The starting design is a 65-residue minibinder that lies against its target, a xylose isomerase-like TIM barrel domain-containing protein from Phycisphaerae, mainly through its first helix. All structures and binding effects described here come from computation, and none should be taken as an experimental result.

Target sequence: MAIILDPQQHQYLRQGTHEPYAVDAGVSMTQWVDGPTSTGDVERVIVHDRLGHRGDNPDQDAQSWLQSWSQSGWEQFDRLHEQARTVAQSLGAELLLCPNSAGMLSDAVCTLNWVARGGGQQARLMLDPMGWVVESMSRDLPDHLDRIAALCVEMIEHDRVACVLVRSSAGEGMDPVSLGAGDVDPGMLVERLGPLLTRAPEIAVLEETDLGLLEAVEPR

Starting binder sequence: MDFELIHLSKRWFEENWGLFVDADKDDVDDLFDEFYEENKDYLEENYEEDEAFEVFKDVFDVLRV

Predicted structure:
């Protein structure tokens, strides 16, 4: 069953019924804990895994970012994630953390390792496979997507995935765009993510028209 | 550009955990040689080898436990 982004309400809505699936808070866990927004009656809130911002001094920012993966950094990340979950629960919602290359869960491998060692206990993720794609992957993107999809399937087998976002990217910043609007061939992208898409509990798309592209690959 | 080198290095260590988990500081040069050869086209185009090594070693030092 698909869920479709409504960008005006910042929510994913179920295909057909338009019932809310999740609110996308659009903020980091730190921002969420410091100033949570209302989820209304929606049962899920999406919060994004982001470390600090990048400033005018790239060397200092990179060194700070790198130290986030120290032992104490992982302990702090787990405490923050627990705080974020507790805040969401107080509002009547399940927290869905969305990993991406700018966060602690910055690639599919480290995310699976975190899941496999019990990180976040039983809390679930919203996976965004294209959110892990970085510049160095562009030459061999299909092979990278095969690997990402396989790792995501393993995360699903741990019952740690609520939904999977299928979207493309555009421009030098690799900005998220609908599956049909990006620089990445949608046929290749959907084919390589195929093993993941057949196992995902819910598939998220940025526009309803993207659903037609997914049906072209799904087995009967 | 240190962020992309950190991504590339960190992902390499995560993918090659078996080689990394038993390594010590004396092994880092050999690990870097493997990393560099696997990513040679990208690294040669974008970075000096010693810059890539410095970041790789910094990532190694942080991730080793």
């Amino acid at each position: 069953m698909a869920i479709i982004l409504d960008p005006q309400q910042h929510q994913y809505l179920r295909q057909g019924t338009h019932e809310p699936y999740a609110v996308d808070a659009g903020v980091s866990m730190t921002q969420w804990v410091d100033g949570p927004t209302s989820t209304g009656d929606v049962e899920r809130v999406i919060v994004h895994d982001r470390l600090g911002h990048r400033g005018d001094n790239p060397d200092q920012d990179a060194q700070s970012w790198l130290q986030s993966w120290s032992q104490s950094g992982w302990e702090q990340f787990d405490r923050l994630h627990e705080q974020a979950r507790t805040v969401a629960q107080s509002l009547g919602a399940e927290l869905l953390l969305c990993p991406n290359s700018a966060g602690m869960l910055s690639d599919a491998v480290c995310t699976l390792n975190w899941v496999a060692r019990g990180g976040g206990q039983q809390a679930r993720l919203m996976l965004d496979p294209m959110g892990w794609v970085v510049e160095s992957m562009s030459r061999d993107l299909p092979d990278h997507l095969d690997r990402i999809a396989a790792l995501c399937v393993e995360m699903i087998e741990h019952d740690r995935v609520a939904c999977v976002l299928v979207r493309s990217s555009a421009g030098e910043g690799m900005d998220p765009v609908s599956l049909g609007a990006g620089d990445v061939d949608p046929g290749m992208l959907v084919e390589r993510l195929g093993p993941l898409l057949t196992r995902a509990p819910e598939i998220a798309v940025l526009e309803e028209t993207d659903l037609g592209l997914l049906e072209a690959v799904e087995p009967r | 550009m240190d962020f992309e080198l950190i991504h590339l290095s960190k992902r390499w260590f995560e993918e090659n955990w078996g080689l990394f988990v038993d390594a010590d500081k004396d092994d880092v040069d050999d690990l870097f040689d493997e990393f560099y050869e696997e990513n040679k086209d990208y690294l040669e185009e974008n970075y000096e080898e010693d810059e890539a090594f410095e970041v790789f070693k910094d990532v190694f030092d942080v991730l080793r436990v």

On the binder's first helix, Phe3, Ile6, His7 and Lys10 cover a target helix bearing Ala62, Trp65, Leu66 and Trp69. Binder Val59 and Val62, on the fourth helix, add to this largely hydrophobic contact. Nearby, binder Glu4 and Arg11 meet the target segment from Val134 to Met137, while binder Glu14 and Glu15 reach target Val109. The third helix contributes Tyr42, against target Ser136, and Glu45, in a salt bridge with target Arg139. Each design below is made from the running best and compared with it, and every substitution is in the binder.

What happens when V59W/V62Q replaces two valines on the fourth helix?

Prediction: Binding is computed to be greatly reduced. In the starting design both valines touch target Leu66, and binder Val62 also rests on target Trp69 and Ser70. The variant cannot be placed reliably on the target, so its contacts are unknown. Tryptophan may be too bulky here, or glutamine too polar for a greasy surface, but the pair does not separate these possibilities. The starting design remains the running best.

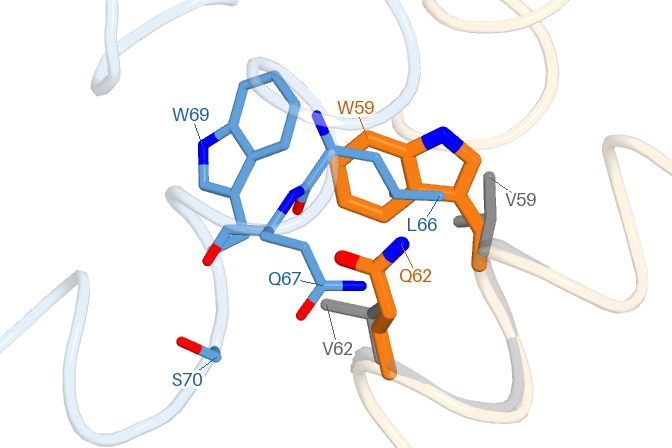
V59W/V62Q laid onto the earlier design's pose near target Leu66, Gln67, Trp69 and Ser70, with old side chains in gray, new ones in orange and target residues in blue. Only one of the repeated predictions is pictured each time, with dashes for its possible hydrogen bonds; the text follows the consensus of the predictions, so the two can differ.

How does the binder respond to E14P/E45K, on the first and third helices?

Prediction: The pair is computed to be unfavorable, and again no trustworthy pose emerges. Binder Glu14 had lain against target Val109 and Cys110 and hydrogen-bonded to Asn113, while binder Glu45 paired with target Arg139. Proline lacks the backbone NH that a helix uses for hydrogen bonding, and lysine would bring a positive charge toward the arginine. Either could contribute, and neither is kept.

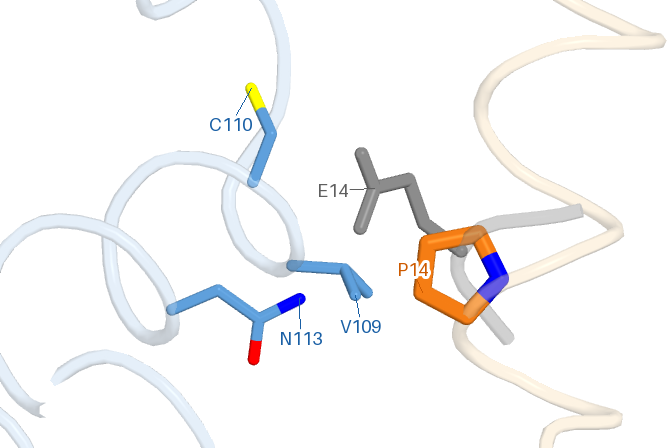
Close-up of E14P with target Val109, Cys110 and Asn113.

What follows from E4D/W17R, which shortens an acid on the first helix and puts arginine on the second?

Prediction: Predicted binding is improved. Binder Glu4 had nestled against target Val134, Glu135 and Ser136, hydrogen-bonding to the latter two. Asp4 gives up those contacts yet stays near the like charge of Glu135. Binder Trp17 had no lasting target contact, and Arg17 only grazes target Asn113. Elsewhere, binder His7 shifts its hydrogen bond from the backbone of target Ser101 to that of Ser106, and binder Phe3 leaves target Arg54. These contacts do not readily explain the gain, and neither substitution can be credited alone. Both enter the running best.

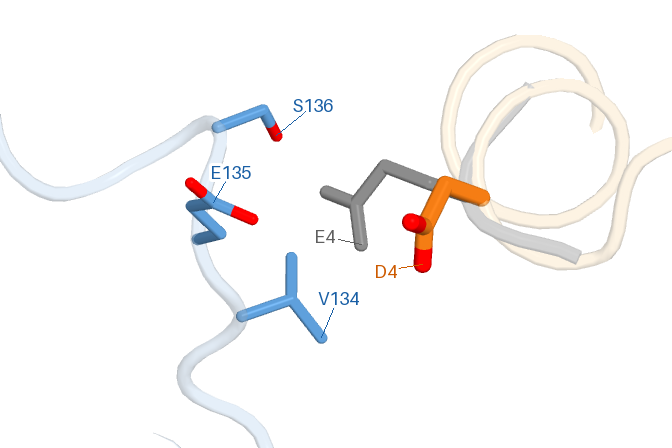
Close-up of E4D with target Val134, Glu135 and Ser136.

What is the effect of R11M/V65S, in the first helix and at the binder's last residue?

Prediction: This design improves predicted binding. Met11 lies against target Asp107 and Met137, just as Arg11 does in the running best, but offers a flexible, uncharged chain that may suit the neighboring methionine. Binder Val65 only brushed target Gln71, whereas Ser65 forms a backbone-to-backbone hydrogen bond with it. Binder Ile6 and Leu63 also gain contact with target Trp69, and binder Val62 with target Gln67. Closer seating along that target helix could account for the gain, though the share of each substitution is unknown. Both are carried forward.

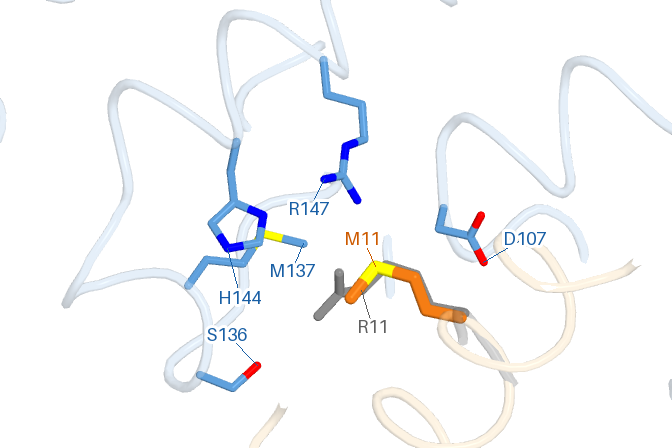
Close-up of R11M with target Asp107, Ser136, Met137, His144 and Arg147.

What does E14D do by shortening an acidic side chain on the first helix?

Prediction: The substitution is computed to be favorable. Binder Asp14 keeps the glutamate's contacts with target Val109 and Cys110, loses the hydrogen bond to Asn113, and now touches Asp107 despite their like charges. Binder Lys10 loses its hydrogen bond to target Ser106 and its salt bridge with Asp107, and binder Leu63 leaves target Trp69. The shorter side chain may fit this spot more snugly, but the contacts alone would not suggest a gain. Asp14 joins the running best.

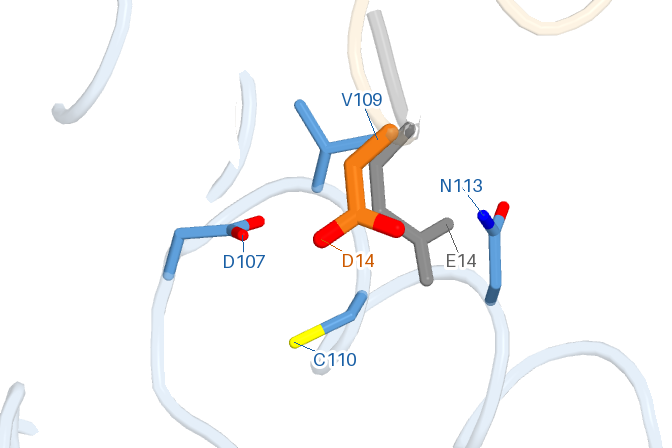
Close-up of E14D with target Asp107, Val109, Cys110 and Asn113.

How does the design fare with W12F/F35I, two smaller hydrophobic residues on the first and third helices?

Prediction: Predicted binding is sharply reduced. Neither position holds a steady target contact before or after, yet the interface shifts. Binder Ile6 trades target Trp69 for Leu66, binder Met1 leaves Leu66, and binder Phe3 leaves target Asp61. Binder Lys10 regains its bonds to target Ser106 and Asp107, which evidently does not compensate. One or both of the original aromatic residues may support the binder's own fold and so position its first helix. The pair is discarded.

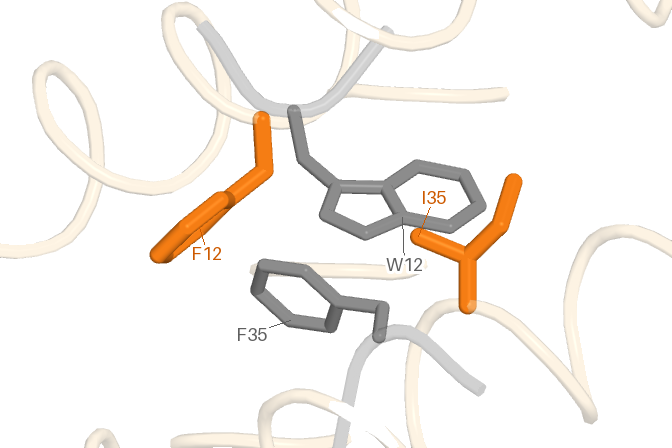
Close-up of W12F/F35I, with no target residue near enough to be drawn.

What about D27E, which lengthens an acid on the third helix?

Prediction: Predicted binding is essentially unchanged. Neither aspartate nor glutamate engages the target from this position, and the charge stays the same, so the interface probably sees little difference. The running best retains Asp27.

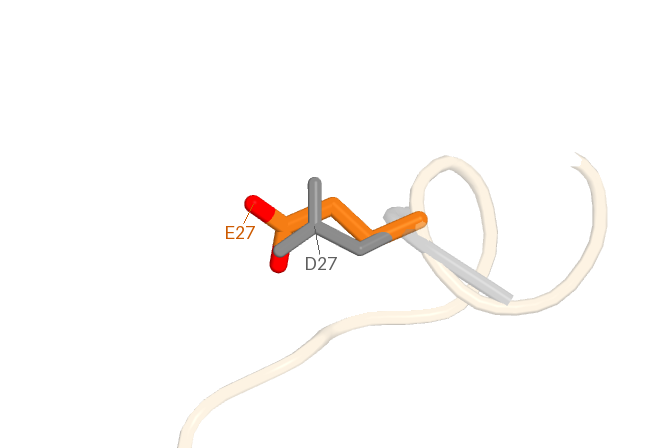
Close-up of D27E, with no target residue near enough to be drawn.

What happens when F3E swaps an aromatic ring for an acid near the start of the first helix?

Prediction: The substitution is computed to be about neutral. Binder Phe3 sits against target Asp61, Ala62 and Trp65. Glu3 still touches Ala62 and Trp65, loses Asp61, and forms a salt bridge with target Arg54. The new charge pair plausibly offsets the loss of the ring, suggesting that this site accepts either kind of chemistry. Phe3 stays.

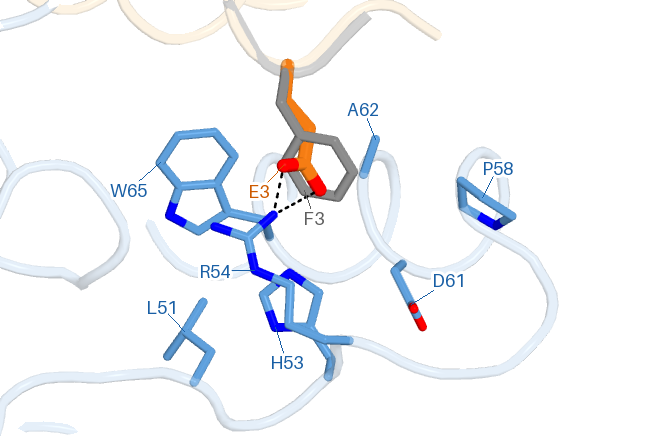
Close-up of F3E with target Leu51, His53, Arg54, Pro58, Asp61, Ala62 and Trp65.

How does D58L, a change from acid to hydrophobe on the fourth helix, affect the design?

Prediction: Predicted binding stays about the same. Binder Asp58 only skims target Leu66, while Leu58 makes fuller contact with it, and binder Met1 picks up target Gln63. Leucine against leucine is a reasonable match, but added contact at the rim of the patch may be worth little. The substitution is not adopted.

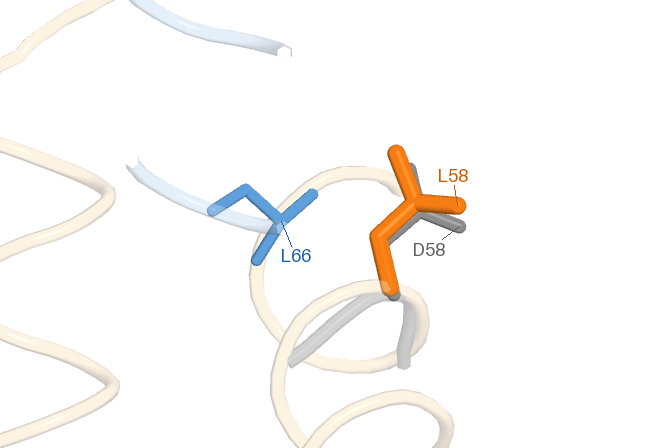
Close-up of D58L with target Leu66.

What comes of D24S/A52V, in a loop and on the fourth helix?

Prediction: The pair leaves predicted binding practically unchanged. Neither binder position has a persistent target contact in either design. The binder appears to tolerate losing the loop charge and enlarging the alanine together, and the running best stays as it is.

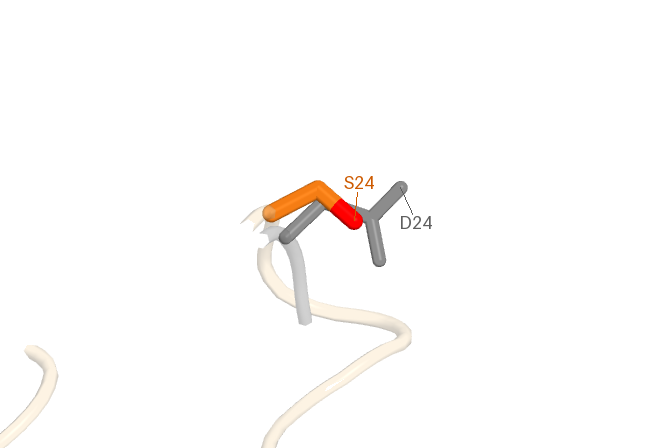
Close-up of D24S, with no target residue near enough to be drawn.

What is the result of L8Q, which puts a polar amide on the first helix?

Prediction: Predicted binding is reduced. Binder Leu8 makes only glancing contact with target Ser136, whereas Gln8 hydrogen-bonds to it, so the contacts do not explain the loss. A hydrogen bond at an exposed edge often gains little over bonds to water, and the leucine may help stabilize the binder itself. Leu8 is retained.

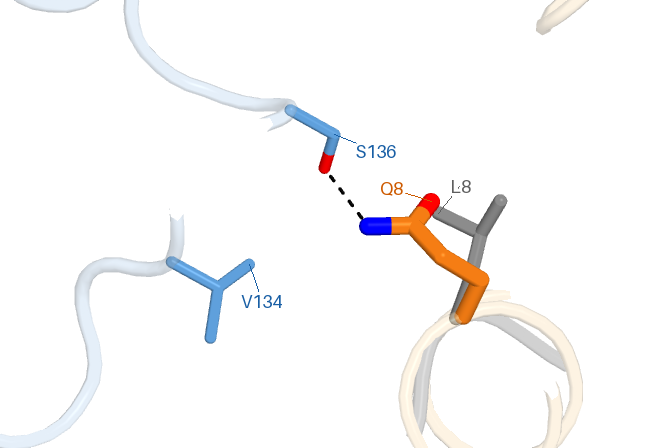
Close-up of L8Q with target Val134 and Ser136.

How does F3E/D14S, with a substitution toward each end of the first helix, compare?

Prediction: This combination is computed to be strongly unfavorable. Binder Glu3 again pairs with target Arg54 and touches Trp65, but loses the phenylalanine's contacts with Asp61 and Ala62. Binder Ser14 keeps target Val109 while losing Asp107 and Cys110. Binder Lys10 recovers its salt bridge with Asp107, and binder Ser65 its backbone bond with target Gln71. Because F3E alone was neutral, suspicion falls on D14S, whose small side chain may underfill its site, although the two could interact. Neither is kept.

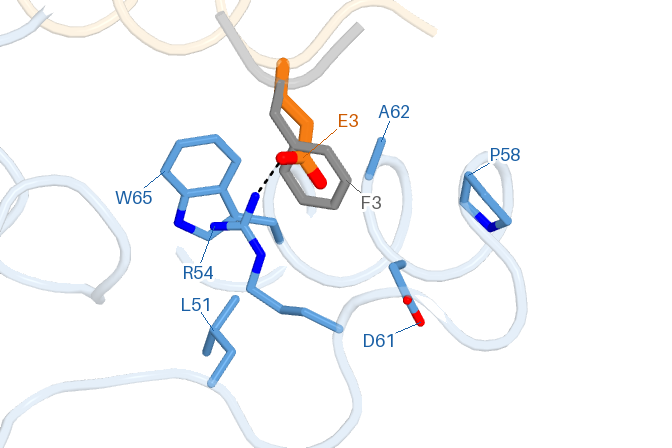
Close-up of F3E with target Leu51, Arg54, Pro58, Asp61, Ala62 and Trp65.

What does S65T do by adding a methyl group to the binder's last residue?

Prediction: No real change in binding is predicted. Serine and threonine both make only light contact with target Ser70 and Gln71 in this comparison, so the methyl probably has little to press against. Ser65 remains.

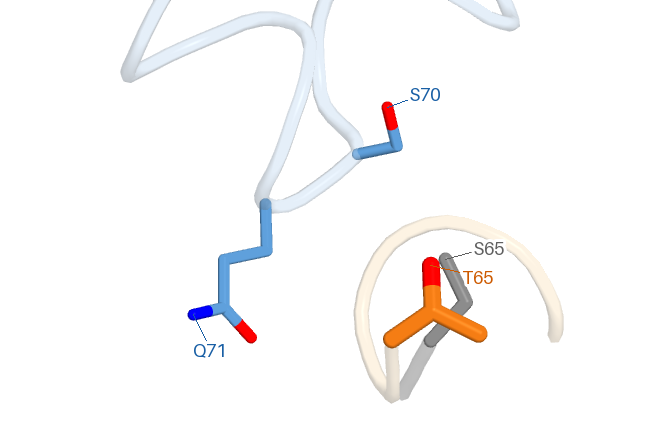
Close-up of S65T with target Ser70 and Gln71.

What happens when F3E/F13L replaces both phenylalanines of the first helix?

Prediction: Predicted binding is greatly reduced. Binder Glu3 behaves as it did alone, bridging to target Arg54 and touching Ala62 and Trp65, and binder Lys10 regains its salt bridge with target Asp107. Position 13 has no steady target contact as either phenylalanine or leucine. Given the neutral result for F3E, F13L is the likelier cause, perhaps because the ring braces the binder's core. The running best is unchanged.

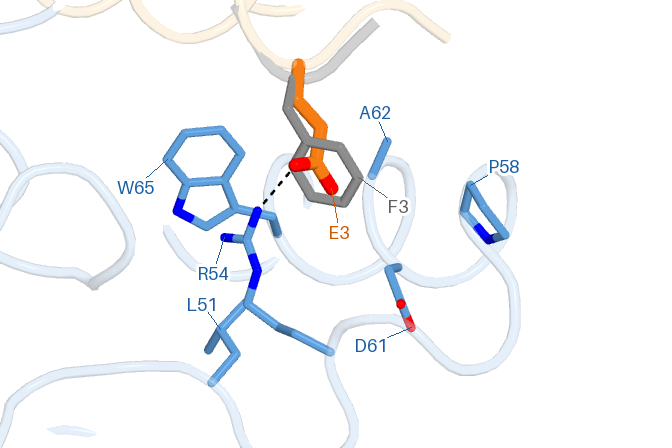
Close-up of F3E with target Leu51, Arg54, Pro58, Asp61, Ala62 and Trp65.

How does the binder respond to D14S/K25E, on the first and third helices?

Prediction: A large reduction in binding is computed. Binder Ser14 touches target Val109 and Cys110 but no longer Asp107, and position 25 has no stable target contact with either charge. The salt bridge from binder Lys10 to Asp107 returns, as does the backbone bond from binder Ser65 to target Gln71. K25E may contribute, but both designs containing D14S fall far behind, which suggests that aspartate matters here despite the neighboring like charge. The pair is not kept.

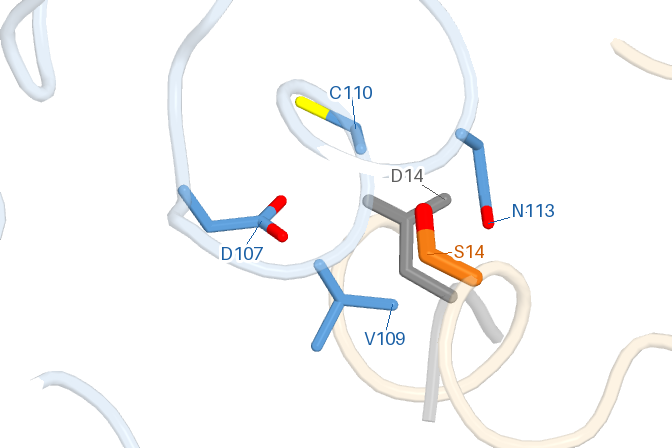
Close-up of D14S with target Asp107, Val109, Cys110 and Asn113.

The best design overall carries E4D/R11M/E14D/W17R/V65S. Its predicted binding is greatly improved over the start, and its interface is modelled with confidence.

Final binder sequence: MDFDLIHLSKMWFDENRGLFVDADKDDVDDLFDEFYEENKDYLEENYEEDEAFEVFKDVFDVLRS

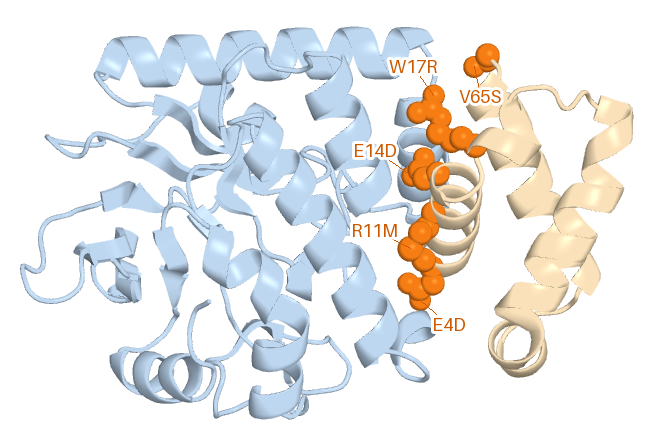
The whole final complex, with the target in pale blue, the binder in pale orange and side chains that differ from the start as orange spheres.

For this target, the predictions favor largely hydrophobic cover over its Ala62, Trp65, Leu66 and Trp69, supplied by binder Met1, Phe3, Ile6, Val59 and Val62, together with His7 and Lys10. Position 3 also accepts a glutamate that reaches target Arg54. Farther along, they favor aspartate at binder position 14, against target Asp107, Val109 and Cys110, and methionine at 11, against target Met137. Met11, like Asp4, Arg17 and Ser65, is supported only as part of a pair. Around the edge of the final model, binder Tyr42 lies on target Glu135 and Ser136, while binder Glu15 and Asp41 pair with target Arg147 and Arg139, respectively.

The predictions disfavor combining bulk at binder position 59 with polarity at 62, as well as glutamine at 8 and the tested pairs with serine or proline at 14. They also favor keeping binder Trp12, Phe13 and Phe35, which may support the fold without touching the target. An extra hydrogen bond or salt bridge does not by itself signal better predicted binding.